Editing a two-helix minibinder against a Streptomyces DUF11 protein

The target is a DUF11 domain-containing protein from Streptomyces, or possibly one domain of it: MSGALGAAVVVGAAMPATALGSEVDIAYHGYVAMGRGEVNVRLTPTNLGPSIEDATVRLHWSKPLAKVQQLPRGCARHDVSTVVCSTGELTANSKGREIHLRLRLADTATDEVRLEIDSVWGDDEMDRNPGKRRQQVLVLATGDRYTF

The starting binder has 73 residues: PQKPGESDEQYERRLEKMEEIDLEYVPKSRAVDEKYARIKRENGGNISEEDYGELMRQWRALIRQESDRMDAL

The predicted pose of the binder on its target:
């Protein structure tokens, strides 16, 4: 059906797939290092999809974080072992702003922790974007950088 | 981190206020998560793009509000 005849009708048949939200595609890259009970994360979002006003990345740790954290602006504690951060605006096919987290673990003698990185409610994003992968990093208390 | 010129006592008081703010916002964030989970249960594991977007906007607004409060300390 042509757009002119059913001006309110024809557009409906040609709506872009991006209006359904199924094409959001953000990858997170960077590194994490741990030593003396402190975990340093530097993480940069790369937007592989259409421009978006903001996205929310979730960093889940296999061990509890210390009760008090000094998080950068745009980040918040979600539970005992989870921090979430807003990325800010992500232009299509470009890198966003680097997020730097300095977190303290509850147990400063911890020698190993696993970090899981995905979007808030990441299971829904995997269902809507089958190629999306949840990222996991094993981090040892060596001071070395573990990339993802 | 401790600010330049901030005494140890001032720093500890600021950390206490940060904890109070965290305790205020954690249940708000959880409430949004519960709305998300409830909608999916009520719709056979599905959520509309409109509902998902609205809940995500609410979630992000909480992060911005908390950041503003932390910056004011």

The site is made mostly of strands and loops. At one end, binder V32, Y36, Y52, L55, M56 and W59 gather around target W121, with target D124 nearby. In the middle, binder I63 rests on target G74, C75, A76 and V84. Further along, the binder's first helix meets target K67, V68 and Q70, and its second helix brings acidic side chains to target R73.

Every structure and outcome here is computed, and none is measured in a lab. Each mutant is built on the incumbent, the best design so far, and compared with it.

The first mutant pairs L15→I with V26→A, and its predicted engagement of the target wanes. Binder L15 lies against target V68 and Q70, while V26 only grazes target R77 and H78. Isoleucine branches closer to the backbone and alanine shortens the reach, so either could spoil the fit, but the mutant has no reliable pose to inspect.

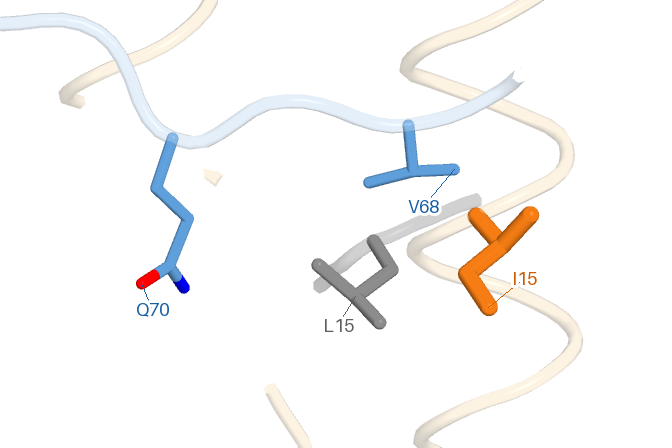
L15→I beside target V68 and Q70, with the old side chain gray, the new one orange and target residues blue. Dashes in these pictures mark polar contacts in a single prediction; the discussion ignores those that don't recur across predictions.

Against the incumbent, V32→W loses on predicted affinity. Binder V32 sits against target W121 among several other binder side chains. The new ring cannot be placed with confidence, but a plausible reading is that this crowded cluster lacks room for tryptophan.

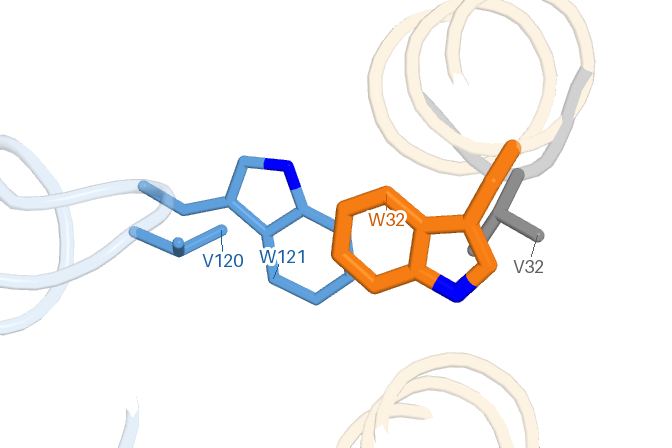
V32→W, laid onto the earlier pose, near target V120 and W121.

Modeling suggests that R14→H, Y36→D and D71→I together loosen binding. Binder R14 hardly reaches target Q70, but Y36 leans on target W121 and hydrogen-bonds to D124, and binder D71 forms a salt bridge with target R73. Aspartate at 36 would remove a ring and put one acid near another, though the blame cannot be assigned to one edit.

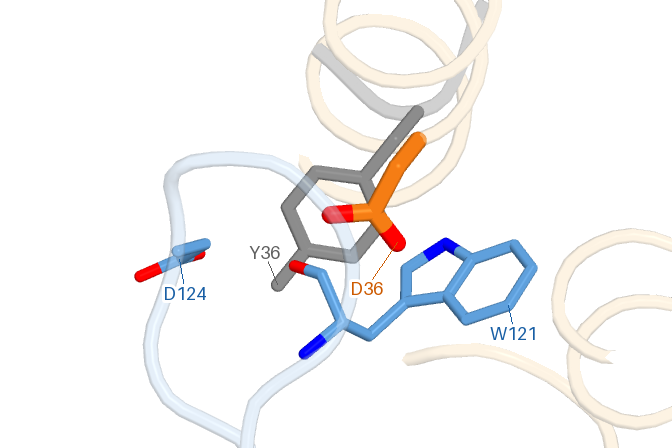
Y36→D with target W121 and D124.

With L15→V alone, predicted engagement weakens. Valine is shorter than leucine and less comfortable in a helix. Both mutants with a beta-branched residue here have lost, which hints that leucine better suits the approach to target V68 and Q70.

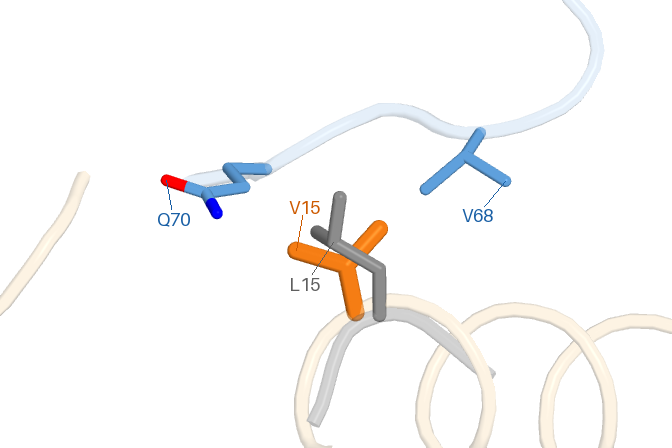
L15→V, laid onto the earlier pose, near target V68 and Q70.

The mutant with Y36→I, K40→R and S67→E falls behind the incumbent on computed affinity. Isoleucine cannot supply tyrosine's hydrogen bond to target D124, although arginine could in principle keep lysine's salt bridge there. Binder S67 hydrogen-bonds to the backbone of target G74, a close approach that glutamate may not fit. These possible costs remain entangled.

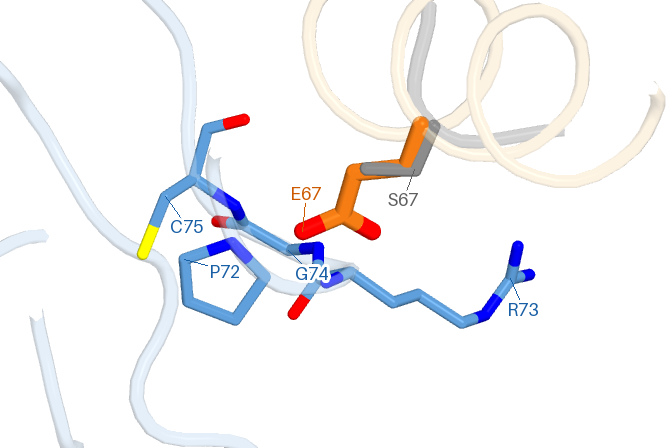
S67→E, laid onto the earlier pose, near target R73, G74 and C75.

The modeled complex suggests that R60→V greatly tightens binding. Arginine lay against target D54 and A55, with hydrogen bonds to the D54 backbone and to T56. Valine simply rests on target D54 and S86. The surroundings shift too: binder Y52 gains target G21 and V24, binder M56 trades target V120 for A55, and binder Y11 and M18 lose, respectively, a hydrogen bond and packing with target Q70. A compact side chain may let the helix settle better, outweighing the lost hydrogen bonds. This mutant becomes the incumbent.

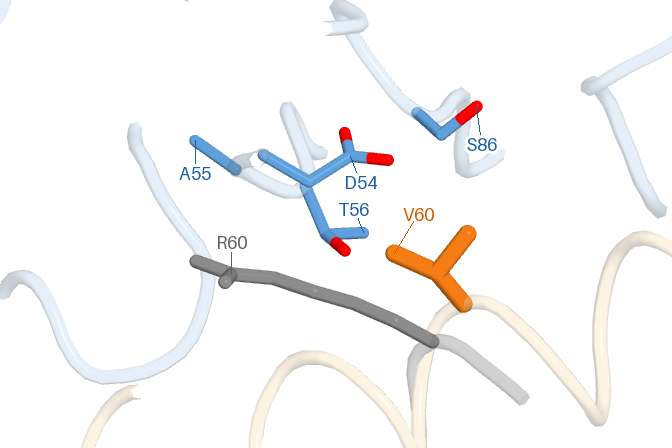
R60→V with target D54, A55, T56 and S86.

With E19→D and I47→N, predicted engagement drops sharply. Binder E19 only brushes target K67, and I47, in the loop between the helices, only brushes target L20 and G21. Such faint contacts do not explain so large a loss.

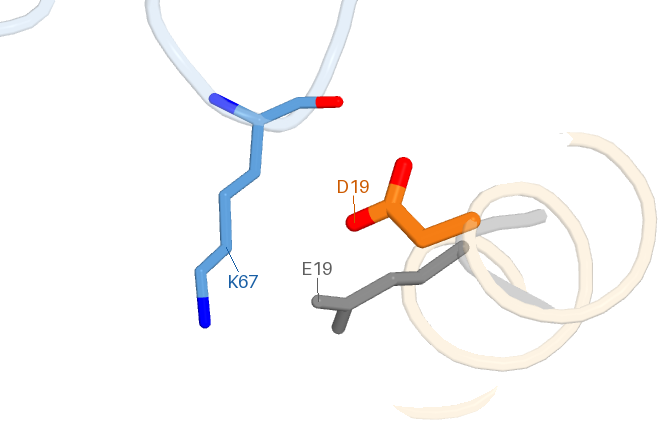
E19→D, laid onto the earlier pose, near target K67.

Against the incumbent, I47→Q with E49→I loses heavily on predicted affinity. Binder E49 lies against target A19 and L20, next to the light contact made by I47. This mutant and the previous one both make position 47 polar, so the isoleucine may support the binder's own loop, but neither isolates that edit.

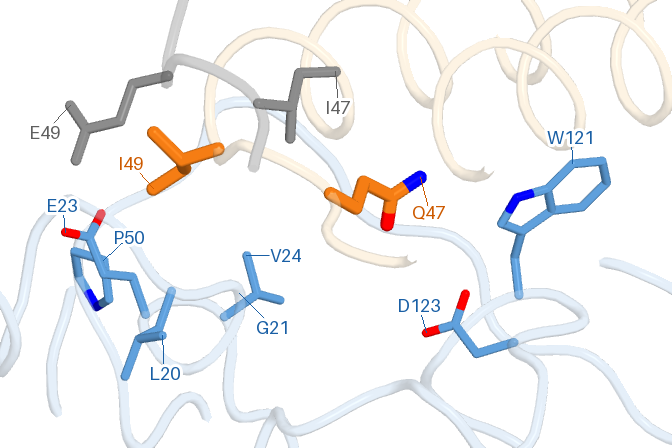
E49→I and I47→Q with target L20, G21, E23 and V24.

Modeling suggests that K40→Y greatly loosens binding. Binder K40 forms a salt bridge with target D124, while lying close to the like charge of target R128. Tyrosine removes the charge and adds bulk. Either might matter in this particular incumbent, but without a trustworthy pose the cause stays open.

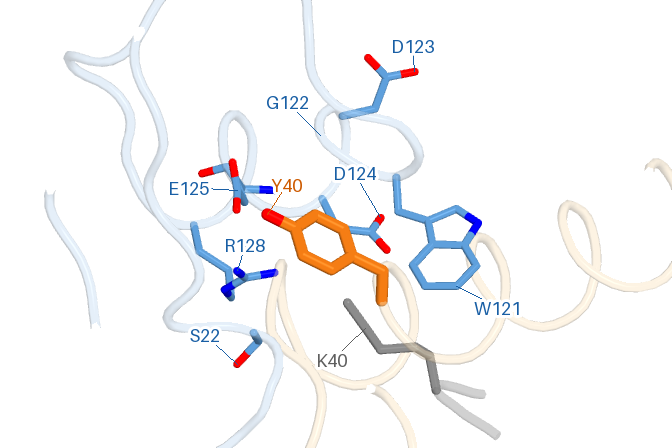
K40→Y, laid onto the earlier pose, near target W121, D124 and R128.

With I63→Q, predicted engagement falls steeply. Binder I63 covers target G74, C75, A76 and V84, a largely nonpolar patch at the center of the site. Glutamine would probably bury an amide there without good hydrogen-bond partners to replace the water it sheds.

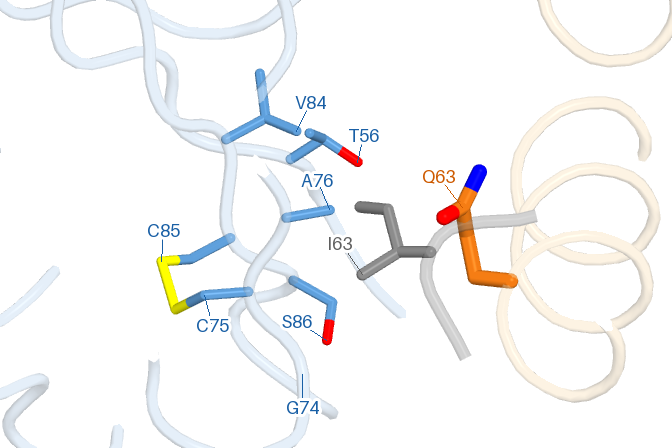
I63→Q, laid onto the earlier pose, near target G74, C75, A76 and V84.

The combination of V32→Q, Y52→L and S67→L trails the incumbent by a wide margin in computed affinity. Binder V32 and Y52 both touch target W121, and the tyrosine also reaches target G21 and V24. Binder S67 now only skims target R73 to C75. Disturbed packing around the tryptophan is a reasonable guess, with no single edit proved responsible.

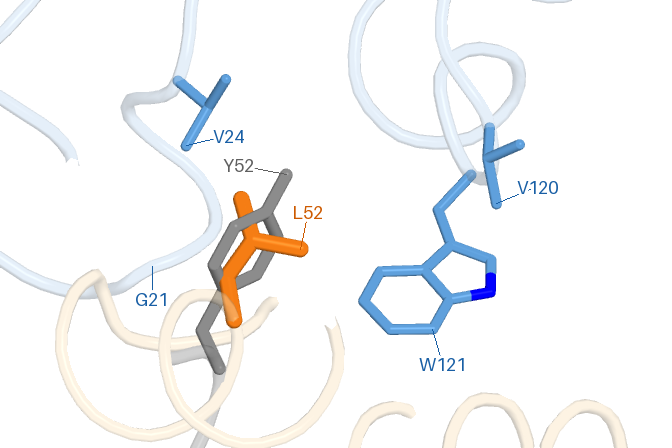
Y52→L, laid onto the earlier pose, near target G21, V24 and W121.

Modeling suggests that D22→N, V60→I and I63→E leave binding much looser. Binder D22 loses its charge beside target R77, and position 60 grows beside target D54 and S86. A charge at 63, over the nonpolar patch, is the likeliest trouble, since glutamine alone was already costly there.

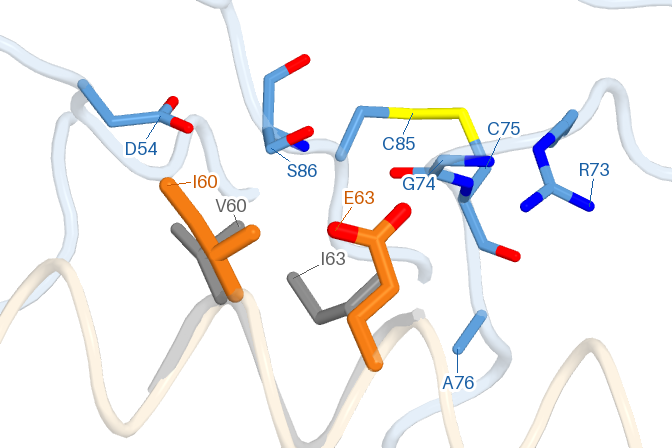
I63→E and V60→I, laid onto the earlier pose, near target D54, G74, A76 and S86.

With V26→F, W59→F and R64→M, predicted engagement intensifies greatly. Binder V26 scarcely reached target H78, whereas phenylalanine spreads across target R77, H78 and D79. Binder F59 keeps the tryptophan's partners, target T56, H78, V84, V120 and W121. Methionine at 64 replaces a positive charge near target R73 with neutral packing against R73 and G74. Wider coverage and relief of repulsion may both contribute, even though binder D71 loses its salt bridge to target R73. All three edits pass into the new incumbent.

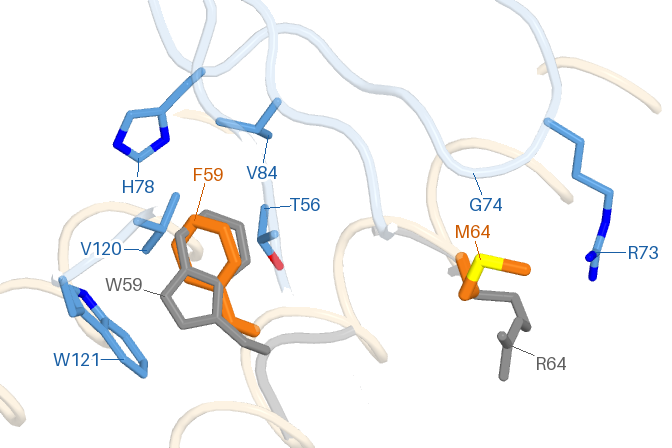
W59→F and R64→M with target T56, R73, H78, V84 and W121.

Against this incumbent, E19→W with D22→Y roughly ties on predicted affinity. The rings keep the old contacts, with target K67 and R77 respectively, and the tryptophan also reaches R77. However, binder F26 lets go of target R77 and H78, and binder S29 loses its hydrogen bond to target H78. The added bulk seems to trade one contact for another, and neither edit is kept.

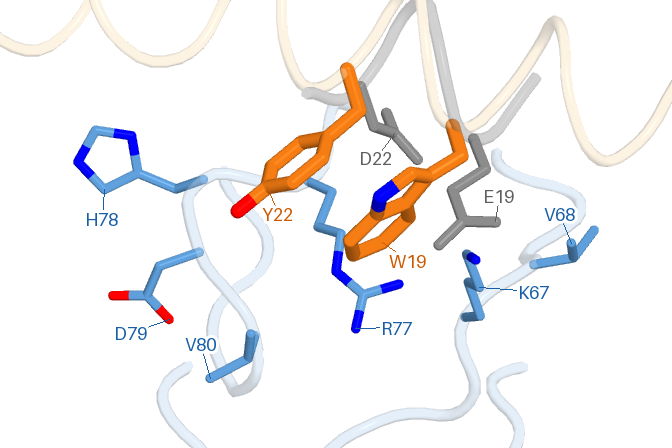
D22→Y and E19→W with target K67, R77 and H78.

Modeling suggests that F26→H, Y36→I and I47→N loosen binding severely. Histidine offers target R77, H78 and D79 a smaller, more polar ring. Isoleucine removes the ring on target W121 and the hydroxyl bonded to D124, and asparagine replaces a loop residue in only glancing contact. The last two edits have each appeared in losing mutants, but never alone.

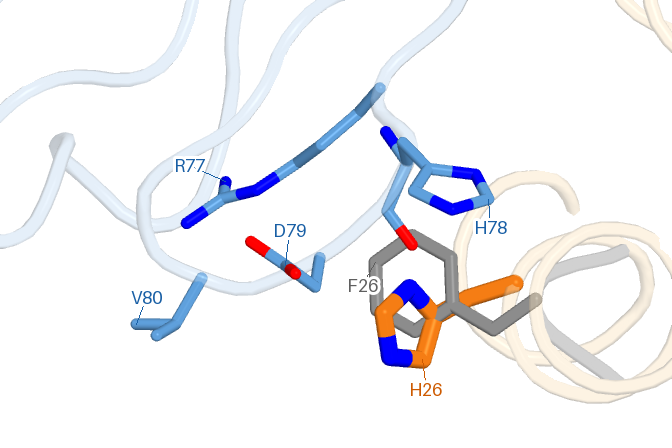
F26→H with target R77, H78, D79 and V80.

With S29→F and E66→V, predicted engagement strengthens. Binder position 29 exchanges a hydrogen bond to target H78 for a ring lying across target A76, H78 and V84. Valine at 66 settles on target A76, which glutamate hardly touched. Binder F26 also gains target V80 and binder D71 regains its salt bridge to target R73, while binder S67 loses a hydrogen bond to the target C75 backbone. The pair plausibly extends the nonpolar center of the interface, and both edits join the incumbent.

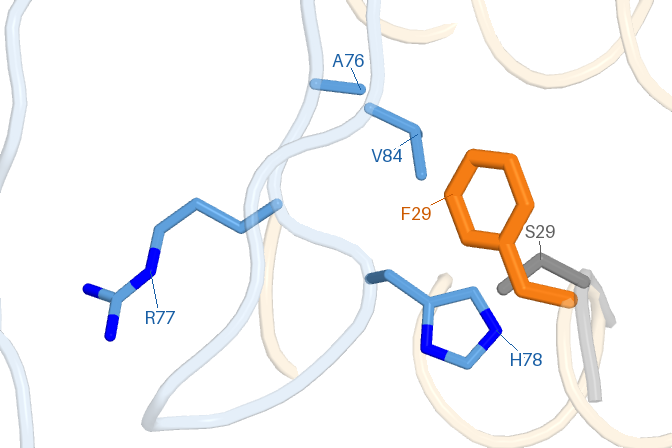
S29→F with target A76, H78 and V84.

The mutant with K40→Y and E49→R is about level with the incumbent on computed affinity. Tyrosine touches target D124 without the salt bridge. Binder E49 had no lasting contact, but arginine pairs with target E23, lies against L20 and makes a backbone hydrogen bond with T18. Binder F29 meanwhile loses target V84. K40→Y was costly earlier, so either the arginine compensates or the improved interface tolerates it. The incumbent stays.

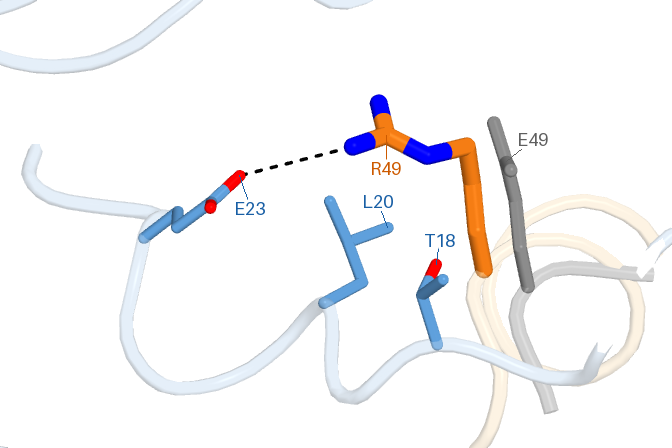
E49→R with target T18, L20 and E23.

The modeled complex suggests that P1→S with Q58→E leaves binding about the same. Packing of the terminal proline against target Q70 gives way to a backbone hydrogen bond, and binder position 58 has no stable target contact in either form. Both positions appear peripheral, and neither edit is carried forward.

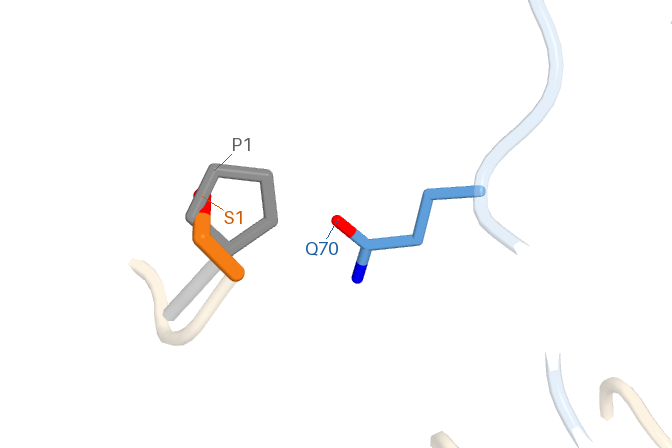
P1→S with target Q70.

With K40→L and D68→S, predicted engagement persists essentially unchanged. Leucine only grazes target D124, serine replaces a salt bridge to target R73 with a hydrogen bond, and binder Y36 loses its hydrogen bond to target D124. These polar links seem dispensable in this design, perhaps because water competes for them. The incumbent is retained.

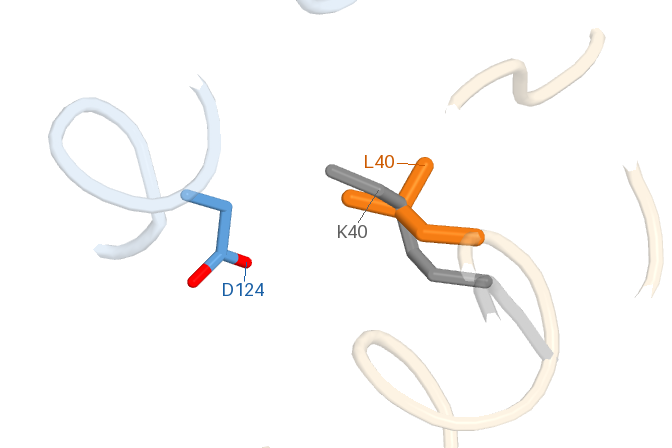
K40→L with target D124.

The best design overall carries V26→F, S29→F, W59→F, R60→V, R64→M and E66→V, and is predicted to bind far better than the start: PQKPGESDEQYERRLEKMEEIDLEYFPKFRAVDEKYARIKRENGGNISEEDYGELMRQFVALIMQVSDRMDAL

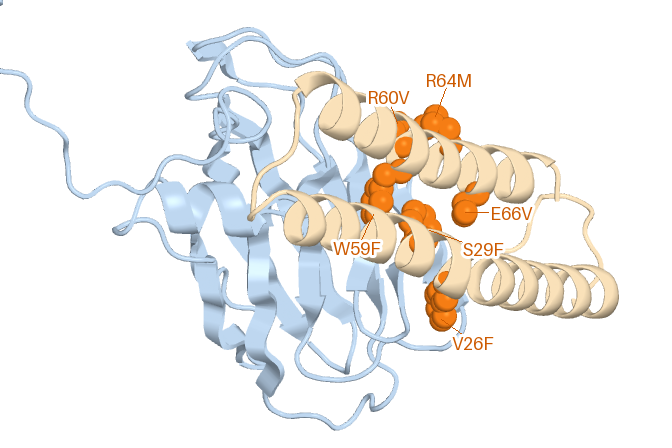
The final complex, with the target pale blue, the binder pale orange and side chains that differ from the start as orange spheres.

The predictions favor a binder that lays a continuous nonpolar face over the target's strands. Isoleucine at binder 63 covers target G74 to A76 and V84, phenylalanines at binder 26, 29 and 59 surround target H78, and valine at binder 66 meets target A76. Binder position 60 does much better with compact valine than with arginine, the only gain traced to a single edit. Around target W121, the favored design keeps binder V32 small, Y36 and Y52 aromatic, L55 and M56 nonpolar, and D33 as a hydrogen-bond partner. Toward target R73 it presents neutral M64, small S67 and acidic D68 and D71, and toward target V68 it keeps L15.

The predictions disfavor a polar residue at binder 63, tryptophan at 32 and valine at 15, and less certainly a polar residue at 47, loss of the ring at 36 or a positive charge at 64. Extra rings at 19 and 22 bring no net gain, and the salt bridges from 40 and 68 appear negotiable once the center is well packed.